# Designing a minibinder for an Acidaminococcus nucleoside hydrolase

The target is a nucleoside hydrolase from Acidaminococcus.

Target sequence: ERLKKFQHITYIVTGPLSTLATLLQDPDIKGRIHRVYVAGGSLAGTDPEGEAEENFAKDPRAVQAVLASGVDLTIFPRELTGTQYIGKQEIQVFSRSGQWPEFLGLIQANQAAHEKAGEEPAAVLPAVFPVLYQLDPEQFAAEDRRVKADAKGRLEEDPQGTLVHVVLGVNPRFQWRALEKAFS

Starting binder: MKIYKGKSLDGKISVEVVFEDDEDGEPEITEITLTYVEDPDSAIVIDLFANDAIAVLSASGRKFRETLKED

A model of the two together, with the target as the first chain:
């Protein structure tokens, strides 16, 4: 298929891991995937009795398959992405630019969904973090953890688990400026 | 499924964007592939979920949005 024309793939997942888990069943494709970045996951220390991160919860078996595959995995977990939001002032800046009105609509729809659910207005865009990391990894702080996933998609640290690179910090000025520059 | 191809404004990055129909027959972007023109054996492949595509394209820079053409 389309991936077999490349020898060195960085694979980025912005949703559930279902497609990646399927791709890793093909040894030819697996051999071409050198790195995986995932917008998802949450470590147990920040979610002691809560639910798994949404993307991981949607297909926990895929999470376990990816962890067992041996692929070089970097995650951008909920504790990183959940603290970064776009507020009303930032939305005003985007609306004045006149560019990408579909993006403004997406932000507003996301905020309305959170308000309907009785949650804080969310302008969190977790999917952009792996892309920003690829552009300038020096603006991020990553740590290595050994983890396992349970049947619900929750991660917990385990010395016998899979080594995963976990991005836990980002320069907040970089994140906002990168988004602002993309819309200029 | 439709595939659109383009290049960054500086010409150094090729992009492919895959559209598939959702349950209502409306197109949505499901995958983006970025390739350095000078290193065609290497790719960044982005598996998109839901409506993240516009945010991801925006974060990768404005270089792509004016050059996409259906293949």

All structures and changes in binding described here are predictions, not measurements.

## The helix and its flanking residues

Round 1 makes the binder substitutions L48Q and S60P, and computed binding goes down. Position 48, on strand 4, only grazes target T14 in either form. In the helix, P60 gives up serine's faint contact with target V131 and L135, and the binder shifts. Proline lacks a backbone NH and may disturb the helix. The starting design remains the parent sequence, on which the next round builds.

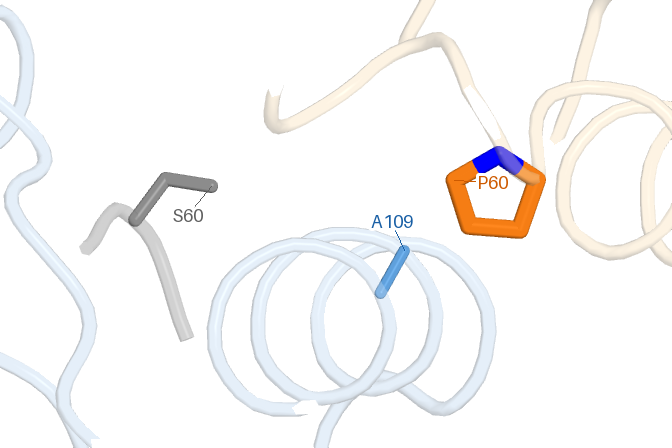
S60P near target A109, with the old binder overlaid on the new pose, the old side chain gray, the new one orange and the target's residues blue. Each close-up shows one of several predicted models, with close polar atoms joined by dashes; some don't hold up in repeat predictions, and the text doesn't count them.

Round 2 tries N51I with K63G, a pair that is inferior by the score. Loop residue I51 settles against target L106, which asparagine only brushed, while position 63 has no lasting contact either way. The contacts do not explain the loss, although glycine may loosen the helix.

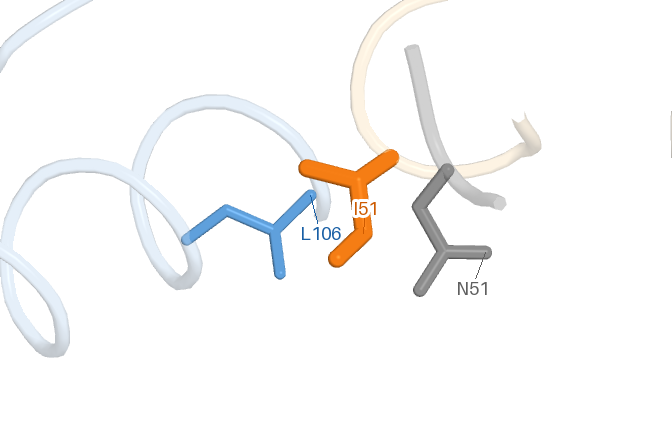
N51I beside target L106.

Round 3 combines I54E, A59V and R65T, and computed binding goes up. In the helix, V59 meets target V128 and V131 as alanine did, and may fill this nonpolar patch better. E54 leaves target W100 and F103 and lies near the like charge of target E102, while loop residue 65 loses its hydrogen bond to target Q99. Valine is a plausible source of the gain but is not tested alone. All three substitutions enter the parent sequence.

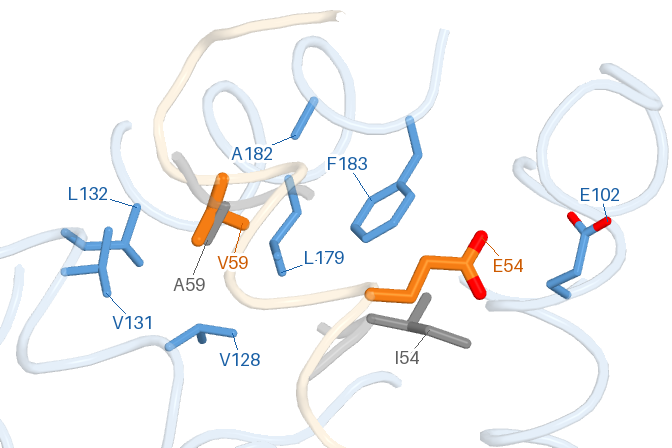
A59V and I54E among target residues including E102, V128 and V131.

## The strands and the helix's nonpolar face

Round 4 introduces I3E, V18Q and V45L; the variant is far inferior by the score. V45, on strand 4, nestles against target L3, I9 and Y11. Leucine keeps the backbone hydrogen bonds to target T10 and I12 but loses I9. Binder position 3 leaves target R2 as Q18 moves against it, the binder shifts, and its E16 loses a salt bridge to target K5. Valine's compact, β-branched shape may suit this strand better.

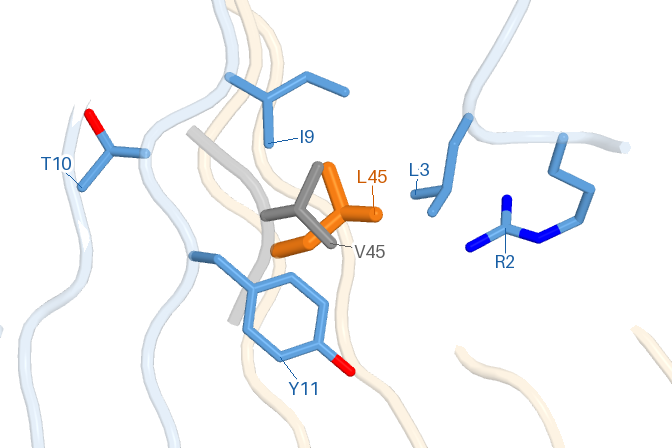
V45L with target R2, L3, I9, T10 and Y11.

In round 5, P40F and V59L send computed binding sharply down. Loop residue F40 merely skims target K5 and F6. L59 keeps target V128 but trades V131 for L132 and L179, suggesting that leucine is too long to sit where valine does. Losing a loop-stiffening proline may also contribute.

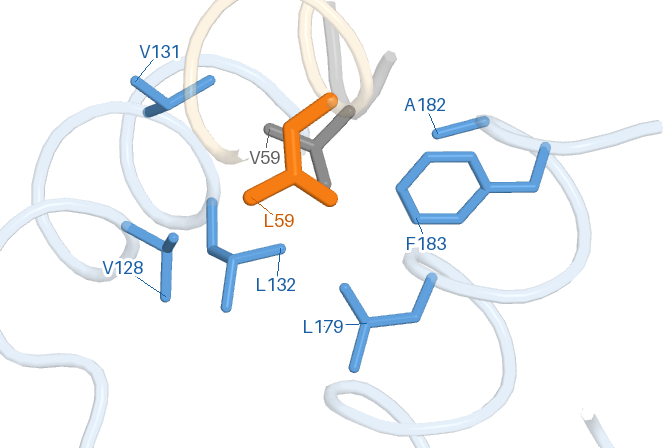
V59L among target residues including V128, V131, L132 and L179.

Round 6 tests S42I, I46Q and A55Y, which together are far inferior by the score. I42 presses closer to target H8, and Y55 reaches beyond target F103 to L125, V128 and F183. Added contact need not mean better fit: tyrosine may crowd the helix face, and Q46 puts a polar amide against nonpolar target I12.

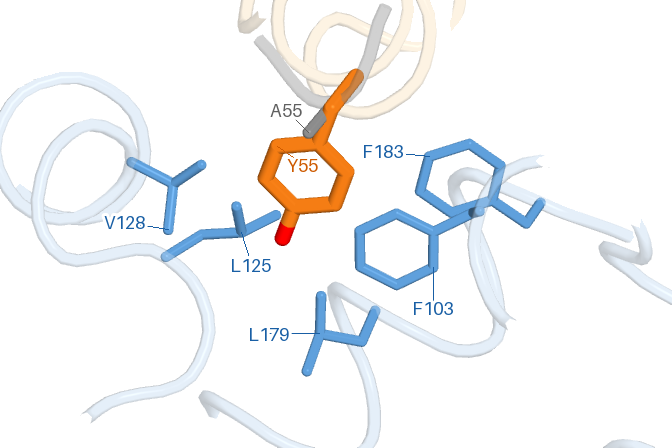
A55Y with target F103, L125, V128, L179 and F183.

With E16Y and E54Y in round 7, computed binding goes down. Y54 escapes the like charge of target E102 and lies against target W100 and F103. On strand 2, Y16 touches target R2 but cannot keep the salt bridge to target K5, a loss that may outweigh the new aromatic packing.

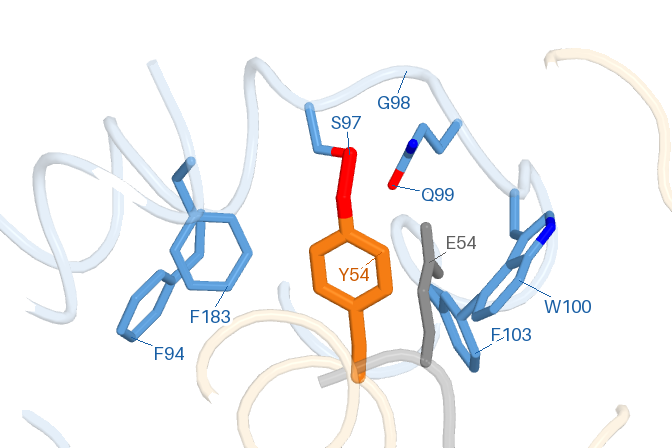
E54Y among target residues including W100 and F103.

Round 8 brings I3L, V45P and E54Q, and the result is inferior by the score. Neither L3 nor Q54 of the binder holds a stable contact. P45 retains valine's nonpolar neighbors but, having no NH to donate, loses the backbone hydrogen bond to target T10. Interrupted strand pairing is a likely cost.

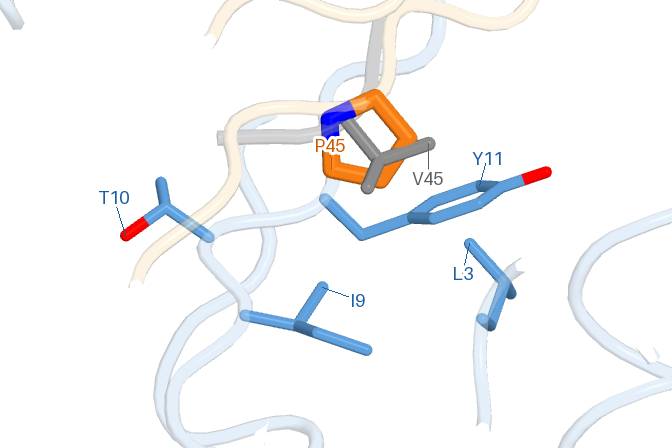
V45P with target L3, I9, T10 and Y11.

Round 9 makes I46A, D52E and K63F, and computed binding goes down steeply. A46 offers target I12 less surface, E52 reaches target P126 as well as A127, and F63 exchanges a hydrogen bond to the backbone of target S184 for contact with target L135. The binder repositions, breaking the links from its E16 to target K5 and from its F49 backbone to target T14. No single substitution can be blamed.

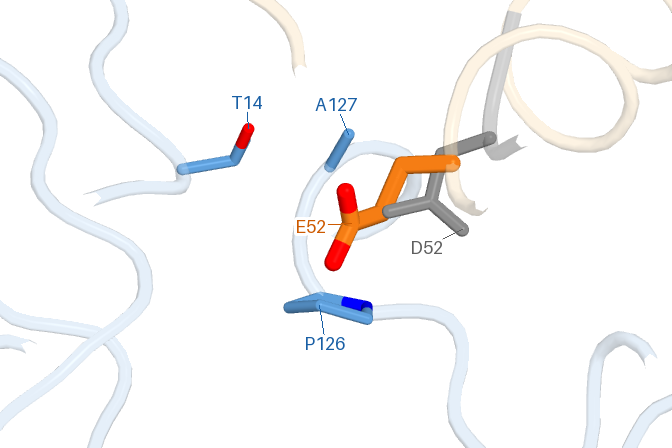
D52E with target T14, P126 and A127, the old binder overlaid on the new pose.

Round 10 pairs I46V with E54K and is inferior by the score. K54 forms a salt bridge with target E102 and touches target W100 and F103, which looks favorable. V46 still meets target I12, though with one carbon fewer. That trimming may matter, but the contacts offer no clear explanation.

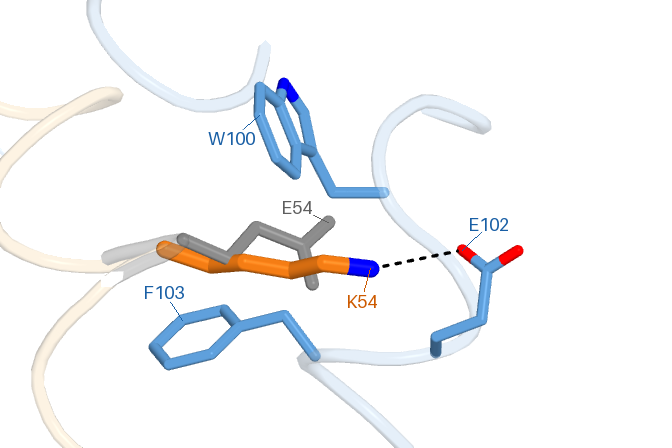
E54K with target W100, E102 and F103.

## From strand 4 into the helix

Round 11 introduces M1A and D47N, leaving computed binding about level. Position 1 has no lasting contact. N47 preserves aspartate's packing against target Y11 and its backbone hydrogen bonds to target I12 and T14, so the negative charge appears dispensable. The parent sequence is still that of round 3.

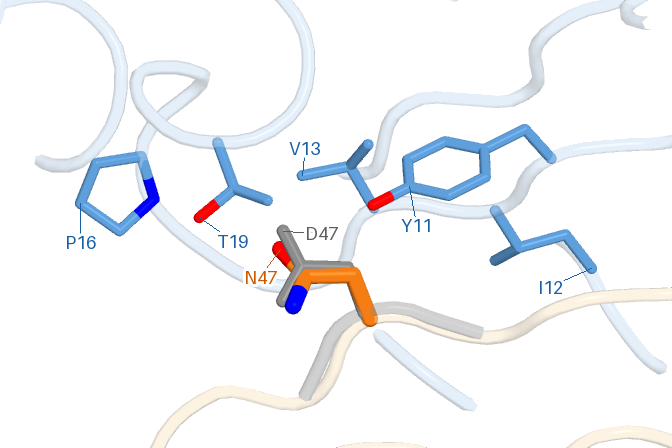
D47N with target Y11, I12, V13, P16 and T19.

Round 12 tries Y36E with S60L, a pair that is superior by the score. L60 rests against target V131, which serine only grazed. Binder V56 now meets V131 too, and binder D52 gains a hydrogen bond to target T14. Position 36, on strand 3, makes no stable contact in either form, so fuller nonpolar packing by the helix is the likelier cause, though it is not isolated. Both substitutions join the parent sequence.

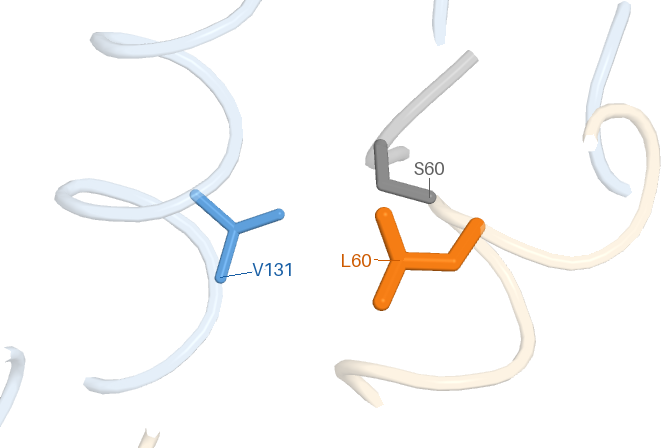
S60L beside target V131, the old binder overlaid on the new pose.

Round 13 combines I29V, A55L and K63G, and computed binding goes down. Positions 29 and 63 lack persistent contacts before and after. L55 reaches target F103 and L125, but the binder moves and its D52 no longer packs against target T14. As in round 6, bulk at 55 may displace the helix; as in round 2, glycine may destabilize it.

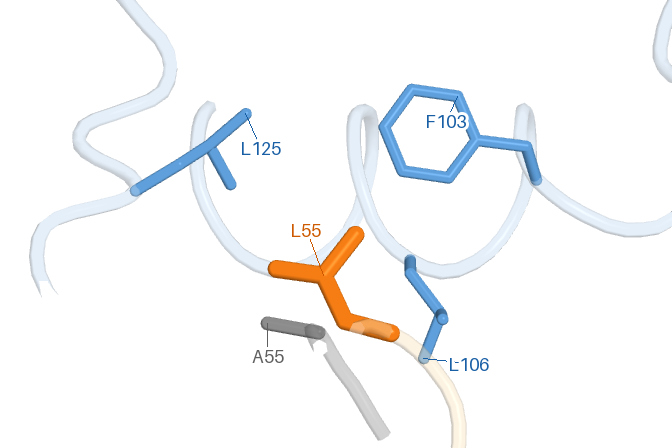
A55L with target F103, L106 and L125, the old binder overlaid on the new pose.

## Around the loop before the helix

In round 14, E31R and N51I prove inferior by the score. On strand 3, reversing the charge at 31 removes a salt bridge to target R2. In the loop, I51 forfeits asparagine's hydrogen bond and packing with target H114 and only brushes target N110. Either lost polar interaction could account for the decline.

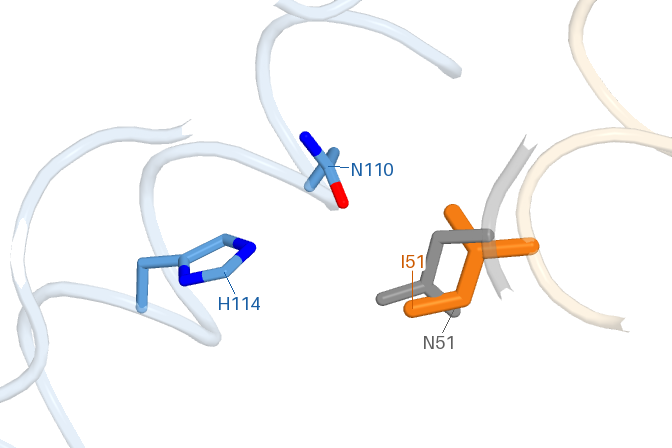
N51I with target N110 and H114.

Round 15 tests T35V and F49P, and computed binding goes down. V35 keeps threonine's contact with target F6. P49 lies against target T14 and G15 rather than G15 and P16, and binder positions 47 and 49 each lose a hydrogen bond from their backbone to T14. Proline again seems to cost backbone bonding.

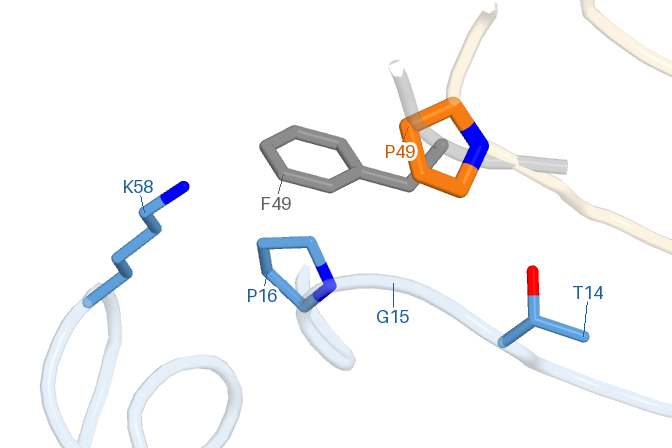
F49P with target T14, G15, P16 and K58.

Round 16 makes F19R and F49D, with essentially no change by the score, and neither is kept. On strand 2, position 19 loses contact with target L106. D49 gives up target P16 but keeps target G15 and the backbone hydrogen bond to T14. Read beside round 15, this suggests that the backbone at 49 matters more than the ring.

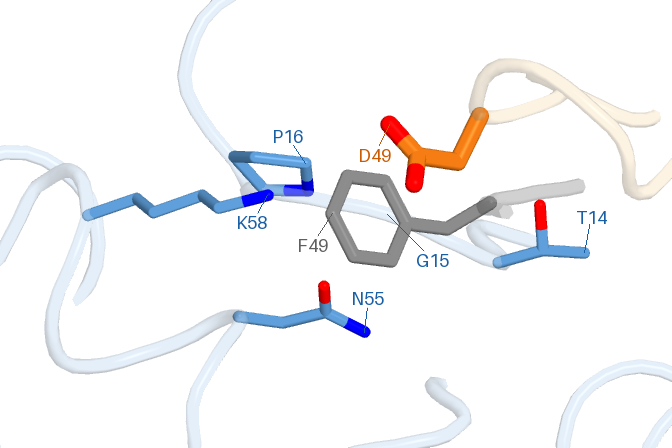
F49D with target T14, G15, P16, N55 and K58.

With D47Y and F49I in round 17, computed binding goes far down. Y47 keeps its backbone bonds and adds packing and a hydrogen bond to target T19. However, I49 loses target P16 and the backbone bond to T14, the binder shifts, and its T35 parts from target F6. A bulky residue near a β-branched one may distort the entry to the loop.

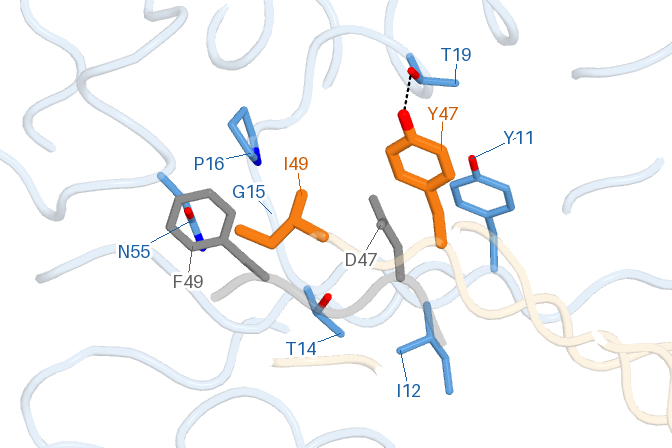
D47Y and F49I among target residues including T14, G15, P16 and T19.

## What the target asks of a binder

The best design is the parent sequence from round 12. It carries Y36E, I54E, A59V, S60L and R65T, is far superior to the start by the score, and has a confidently predicted interface.

Final binder: MKIYKGKSLDGKISVEVVFEDDEDGEPEITEITLTEVEDPDSAIVIDLFANDAEAVLSVLGRKFTETLKED

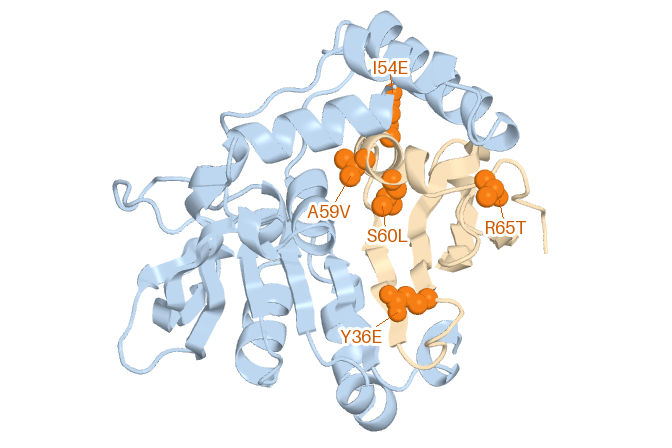
The final complex, with the target pale blue, the binder pale orange and side chains that differ from the start as orange spheres.

The predictions favor a binder that pairs its backbone with the target's strand. Binder residues 41, 43, 45 and 47 hydrogen bond along target Q7 to T14, and the backbone at 49 extends that connection. The β-branched V45 and I46 suit the nonpolar side chains there, while 47 accepts aspartate or asparagine and 49 phenylalanine or aspartate. Around this core, the preferred design keeps acidic E16 and E31 opposite target K5 and R2, and polar N51 and D52 bonded to target H114 and T14.

On the helix, the predictions favor moderately sized nonpolar residues, V59 and L60, against the target patch around V131, with a small alanine at 55. Binder E54 finally lies against target I91 and I107 and hydrogen bonds to target N110; no variant replacing it improves computed binding.

The predictions disfavor variants with proline at 45, 49 or 60, glycine at 63, leucine at 45 or 59, or large side chains at 47 or 55. Because the substitutions come in groups, each of these preferences is an inference. Across the rounds, new contacts seldom appear to repay the loss of backbone pairing or an established salt bridge.